# Reading the interface of an acylphosphatase minibinder

The target is acylphosphatase from Marinoscillum: MALEIRCFGKVQGVFFRASTKNLADDLKLKGWVQNEVEGSVLIHAEGDYKKLAELLEWSKEGPQFAVVNRVESWEAPDEDYPTFEIRQR

The starting minibinder has 89 residues: MTYEEQLEKAEREFEKVKNEFPPANKEMLKAFLQFSRRLLKKVESLPPGSEKRIYQERKFRAALAVFKLAFEHLLIEARGGKTNIEQYD

Predicted structure:
Amino acid sequence: MALEIRCFGKVQGVFFRASTKNLADDLKLKGWVQNEVEGSVLIHAEGDYKKLAELLEWSKEGPQFAVVNRVESWEAPDEDYPTFEIRQR
Amino acid sequence: MTYEEQLEKAEREFEKVKNEFPPANKEMLKAFLQFSRRLLKKVESLPPGSEKRIYQERKFRAALAVFKLAFEHLLIEARGGKTNIEQYD
């Protein structure tokens, strides 16, 4: 199962992507996380449904200095990523 | 090592060099450690092996990992080196 999560707020420049990768690796989720040009963070995560729900719940708060105002999520096609990576633009 | 020992080690390493950081970085790193300490207290308040405790343990591990990343890179910068910490944002 794959889930995409978009986080809005003060979410860039606060180690959001690094926190996401550490949590995803610990949950054994695959995919990627990236900063979007409009200021949001976008996550693509693949794996167990319960672990995906845990990642989604965490993303509503984020790391210490994040201010997450809104989260959008949707089912996405499973793309069979071998790892979870921070994507650069 | 136990979570307490891991956090105590991080706290000791920070205390040894904390005055080498610019004031904003020093306060940010201190806030990460205080946040990690609050998460560890939350872990300790929950029953061993419970799903809620396992979730809080993941949050603690992620927070401490982000502290270690930020600490290492910002110390190199404080000592005149160059880093690519922005790739972790």

The binder's helix 2 faces a target loop bearing Q64 and F65. Its helix 3 runs from target E54, past D26, to S19 and F15, and its tail lies along target G13, F15 and R17.

All structures and binding outcomes here come from computation, not measurement. Each step edits the parent sequence, meaning the best design so far.

## Helix 3 and the tail

Problem 1. Binder R61 forms a salt bridge with target D26. Does R61N improve or worsen binding?

Solution. It worsens predicted binding greatly, and the binder cannot be placed with confidence. Short, neutral asparagine probably cannot replace the charge pair.

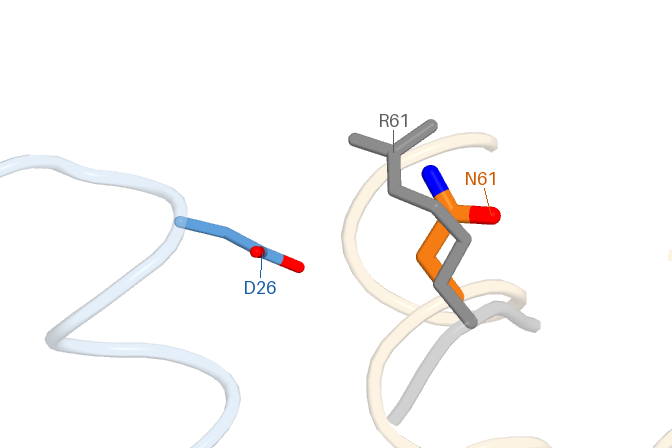
R61N near target D26, with the old side chain gray, the new one orange and target residues blue. Only one of the repeated predictions is pictured each time, with dashes for its possible hydrogen bonds; the text counts only contacts that most of the models share.

Problem 2. Binder A70 and I85 both rest against target F15. Should A70G+I85F be avoided?

Solution. Yes, predicted binding drops steeply, with no reliable pose. Glycine may loosen the helix, or phenylalanine may crowd F15; this step cannot separate the two.

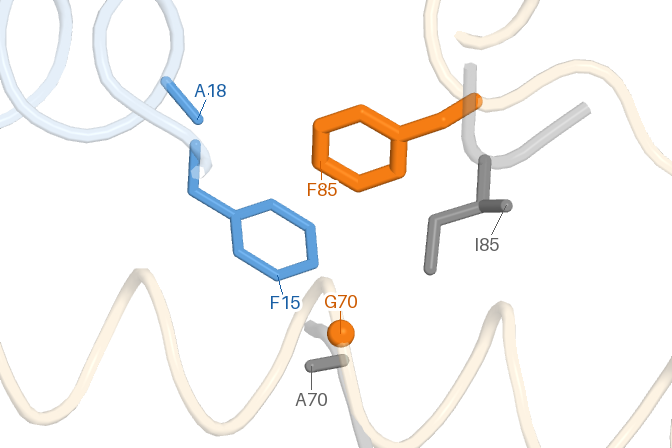
A70G+I85F near target F15 and A18.

Problem 3. Binder Y55 touches target E54, while binder R58 forms a salt bridge to E54 and lies against target L23, D26 and L27, near K51. Any benefit from Y55H+R58E?

Solution. None: the pair is a predicted liability, and its placement is uncertain. Glutamate between two target acids plausibly meets repulsion, though histidine may contribute too.

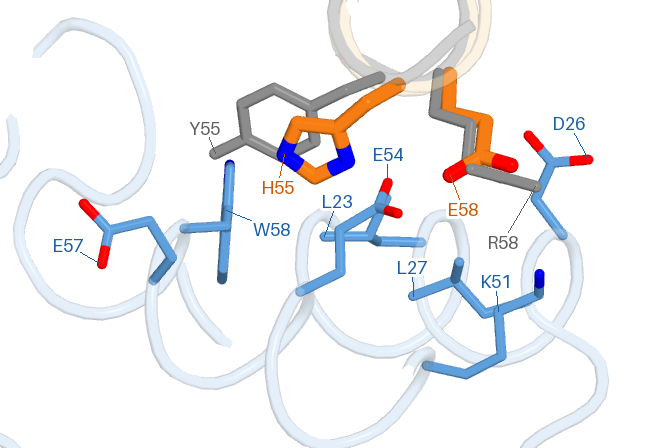
Y55H+R58E laid onto the parent's pose, near target D26, K51 and E54.

Problem 4. Binder D89 touches target G13 and shares a backbone hydrogen bond with F15. With D89P as the only difference, would binding stay the same?

Solution. No, it is predicted to fall sharply, and no dependable complex emerges. Proline lacks an amide hydrogen and restricts the backbone, which could spoil the tail's pairing.

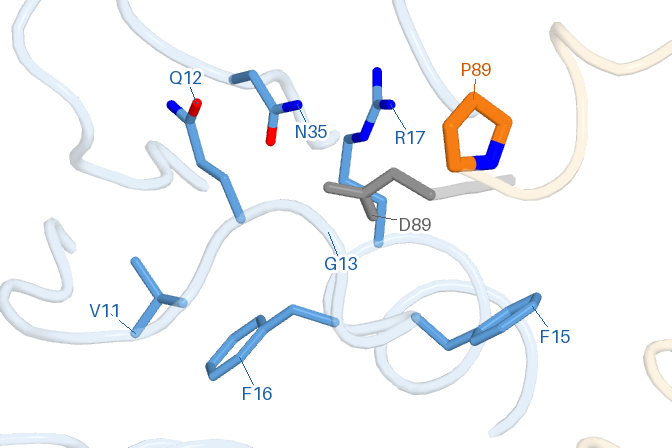
D89P near target G13, F15 and R17.

Problem 5. Binder V66 sits against target F15 and S19. Can you tell whether V66M helps or hurts?

Solution. It hurts badly in the prediction, which settles on no trustworthy pose. The space may suit only a compact side chain.

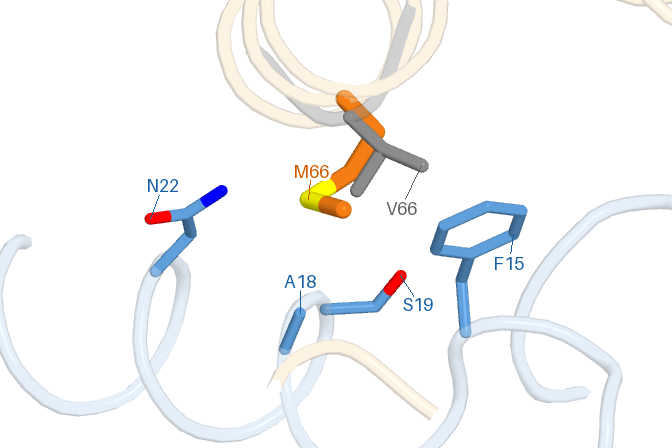
V66M near target F15, A18, S19 and N22.

## Helix 2 and the target's Q64–F65 loop

Problem 6. Binder A31 touches target F65. Should A31Q be avoided?

Solution. No, it boosts predicted binding and joins the parent sequence. Q31 still meets F65, perhaps offering the ring more surface. Elsewhere, binder V66 gains contact with target A18, and binder F32 leaves target Q64.

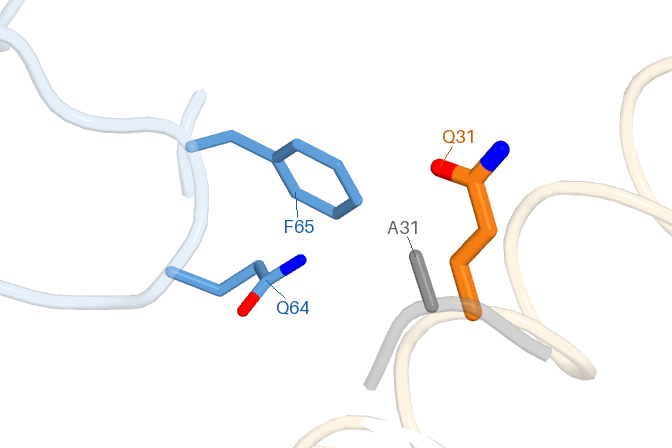
A31Q near target Q64 and F65.

Problem 7. Binder F32 now lies against target F15 and F65. Is there any benefit from F32M?

Solution. Yes, a large predicted benefit, and the edit is carried forward. M32 keeps only F65, while binder Q31 trades its F65 contact for a backbone hydrogen bond to target Q64. Flexible methionine may let the helix settle better than a rigid ring does.

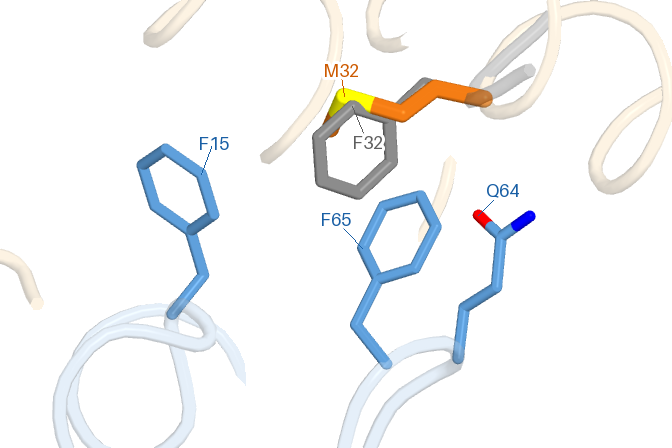
F32M near target F15, Q64 and F65.

## The tail's tip and the helical contacts

Problem 8. Binder R58 touches target D26 and L27 and pairs with E54, while binder D89 bonds backbone to backbone with target G13. Would R58K+D89T leave binding unchanged?

Solution. No, modelled binding decreases. K58 keeps the salt bridge but loses D26 and sits near target K51, a like charge, while binder Y55 leaves E54. T89 adds backbone bonds to target V14 and F15. The losses around lysine may outweigh these, though neither edit is tested alone.

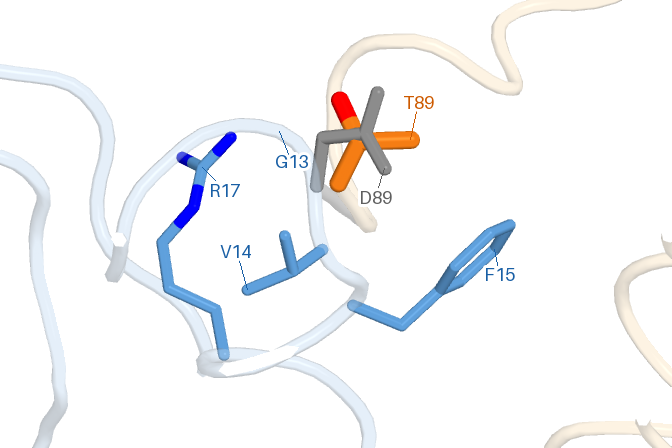
D89T near target G13, V14, F15 and R17.

Problem 9. Binder F35 leans on target Q64, and binder D89 on target G13. Does F35Y+D89M improve or worsen binding?

Solution. It improves predicted binding, and both edits enter the parent sequence. Y35 keeps Q64, and M89 keeps G13 while reaching target F15, although binder Q87 loses its bond to target Q88. Extra nonpolar cover for F15 may help, but the credit belongs to the pair.

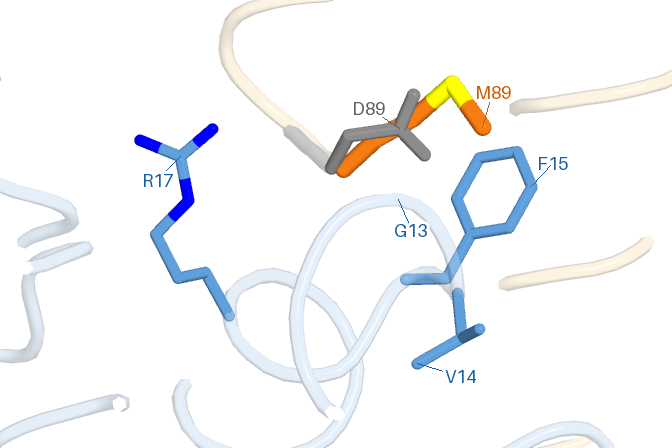
D89M near target G13, V14, F15 and R17.

Problem 10. Binder E86 makes a backbone hydrogen bond to target R17, and binder M89 touches target G13 and F15. Should E86W+M89Y be avoided?

Solution. Yes, computed binding drops. W86 keeps its bond and Y89 adds backbone bonds to target V14 and F15, but binder Y88 loses its bond to target A18, and binder R58 slips off target D26. The bulky rings may shift the tail. Additional hydrogen bonds at its tip evidently guarantee nothing.

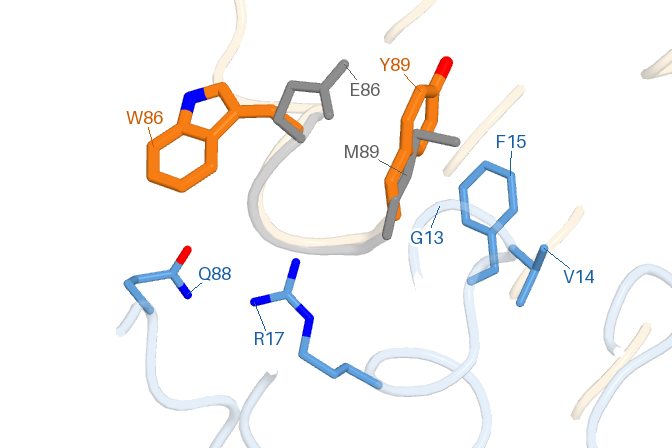
E86W+M89Y near target G13, F15 and R17.

## Along the target's F15–L27 stretch

Problem 11. Binder R61 pairs with target D26, and binder V66 nestles among target F15, A18 and S19. Any benefit from R61H+V66L?

Solution. None: it is a severe predicted liability. H61 only grazes D26, L66 retains just F15, and binder R58 and A62 lose target D26 and L23 respectively. A broken salt bridge and added bulk may together unseat helix 3.

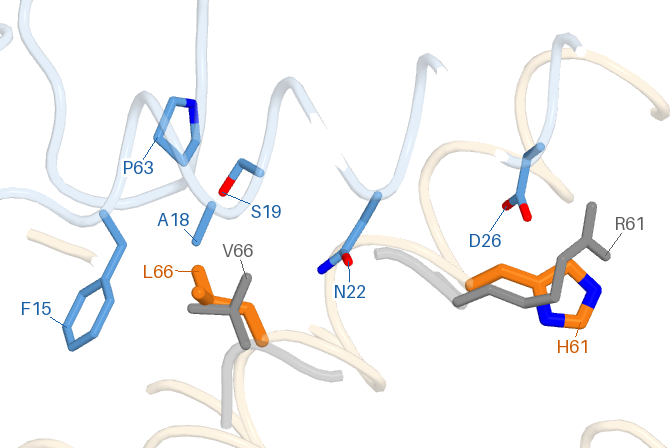
R61H+V66L near target F15, A18, S19 and D26.

Problem 12. Binder E86 and Q87 both make backbone hydrogen bonds to target R17. If E86K+Q87L were the only difference, would binding remain the same?

Solution. Yes, it is predicted to stay about the same, so the parent sequence stands. The bonds persist, and L87 adds contact with target Q88. Bonding through the backbone probably explains why even a charge reversal is tolerated.

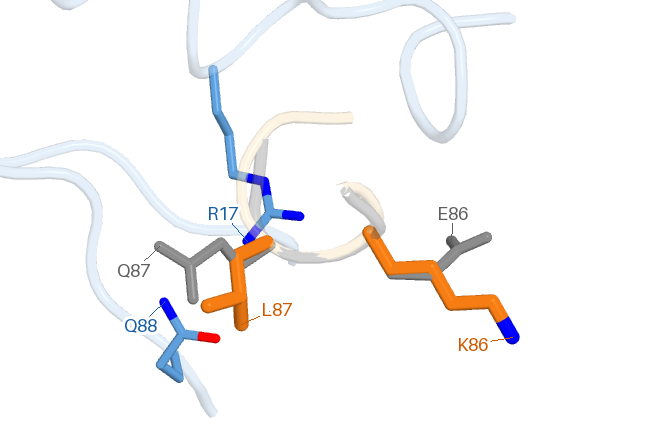
E86K+Q87L near target R17 and Q88.

Problem 13. Consider binder E86 alone, with its backbone bond to target R17. Does E86D improve or worsen binding?

Solution. Neither: it looks neutral in the prediction and is not kept. The shorter acid preserves the bond, again suggesting that this side chain matters little.

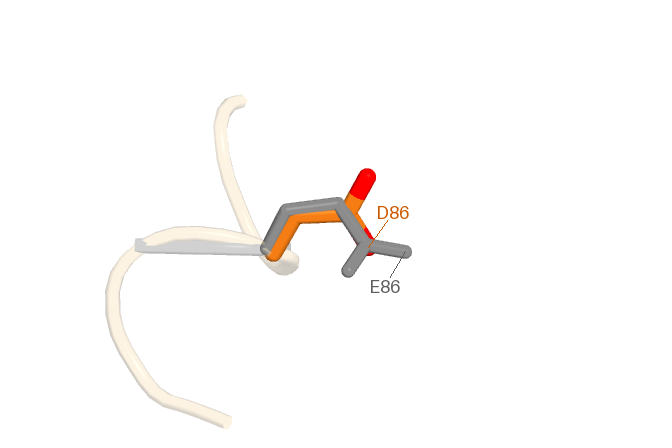
E86D, with no target residue close enough to draw.

Problem 14. Binder R58 spans target D26, L27 and E54, forming a salt bridge with the last. Should R58N be avoided?

Solution. Yes, predicted binding drops. N58 touches only target L23, which binder A62 gives up. New contacts from binder M32 to target F15 and binder A65 to target N22 apparently cannot replace arginine's reach and charge.

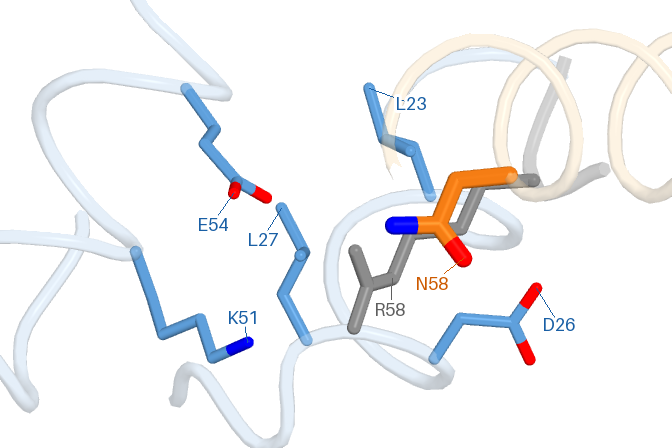
R58N near target L23, D26, L27 and E54.

Problem 15. Return to the salt bridge between binder R61 and target D26. Is anything gained from R61Q?

Solution. No, it is a predicted liability. Q61 hardly reaches D26, although binder R58 now forms a salt bridge there and binder M32 meets target F15. The substitute bridge may cushion the loss without repairing it.

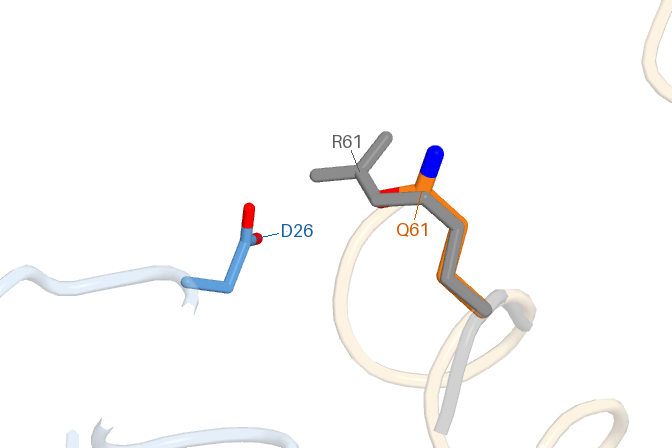
R61Q near target D26.

Problem 16. Binder R58 reaches across target D26 and L27 to E54. With R58S alone, would binding remain the same?

Solution. No, it is expected to decrease. S58 hydrogen-bonds to D26 but reaches neither L27 nor E54. Binder K59 exchanges its salt bridge with target E61 for contact with target W58, and binder A62 and A65 meet target N22. These gains seem a poor trade for the lost charge pairs.

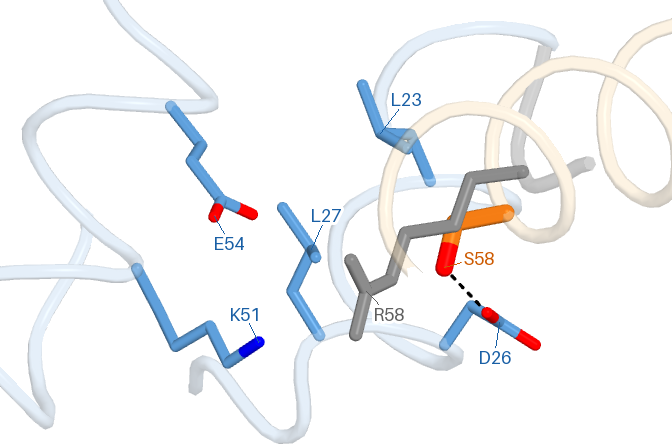
R58S near target D26, L27 and E54.

## Around target F15 and A18

Problem 17. Binder Y88 shares a backbone hydrogen bond with target A18 and rests on target I86. Does Y88M help or hurt?

Solution. Neither: modelled binding is about level, and the parent sequence stays. M88 keeps the A18 bond but loses I86, and binder M89 loses its bond to target G13. The ring appears dispensable.

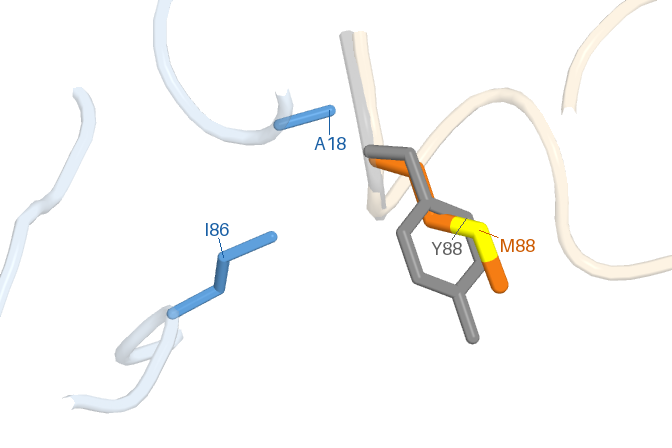
Y88M near target A18 and I86.

Problem 18. Binder R61 pairs with target D26, and binder A70 abuts target F15. Should R61H+A70L be avoided?

Solution. Yes, predicted binding drops greatly. H61 scarcely meets D26, while L70 still touches F15. Binder Q87 and Y88 move from target R17 and A18 to target Q88 and F15, and binder A62 leaves target L23. Leucine may displace the tail, but the missing salt bridge could also explain the fall.

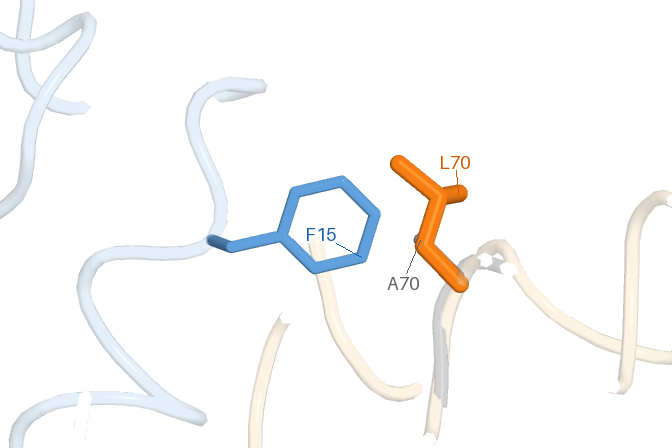
A70L near target F15.

Problem 19. Binder V66 fits against target F15, A18 and S19. Any benefit from V66Y?

Solution. None: it is a major predicted liability. Y66 hydrogen-bonds to the backbone of target V14 and touches V14, F15, P63 and F65, but abandons A18 and S19. Binder R58 gains a salt bridge to target D26, while binder A62 loses target L23. Like methionine and leucine, tyrosine is probably too large to let the helix sit closely.

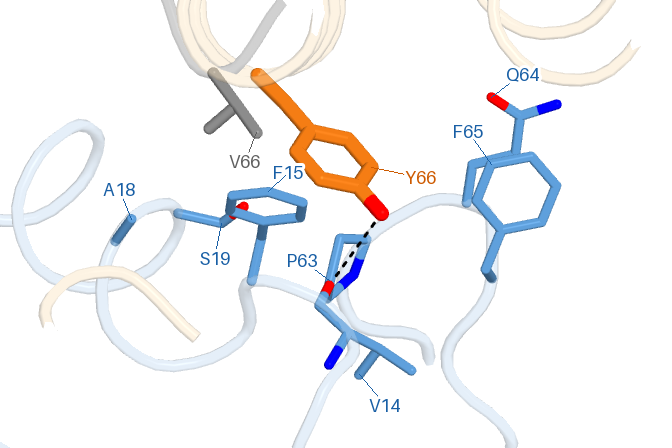
V66Y near target V14, F15, P63 and F65.

## The whole interface

The best design carries A31Q+F32M+F35Y+D89M and has a confidently modelled interface, with predicted binding far better than the start: MTYEEQLEKAEREFEKVKNEFPPANKEMLKQMLQYSRRLLKKVESLPPGSEKRIYQERKFRAALAVFKLAFEHLLIEARGGKTNIEQYM

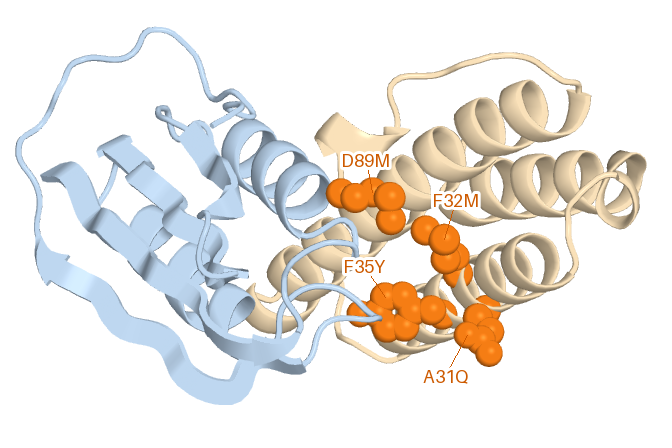
The final complex, with the target pale blue, the binder pale orange and side chains that differ from the start as orange spheres.

What does this target want from a binder? The predictions favor arginine at binder positions 58 and 61, long and positive enough to pair with target E54 and D26. Around target F15 they favor compact V66, along with A70 and I85, although those two are changed only in combinations. On helix 2 they favor glutamine at 31 and flexible methionine at 32 against the target's Q64–F65 loop. Binder Y35 and M89 are supported as a pair.

The binder's tail appears to hold largely through its backbone, so positions 86 to 88 accept several side chains. The predictions argue against proline at 89, large aromatics at 86 and 89 together, extra bulk at 66, and shorter, neutral replacements for either arginine.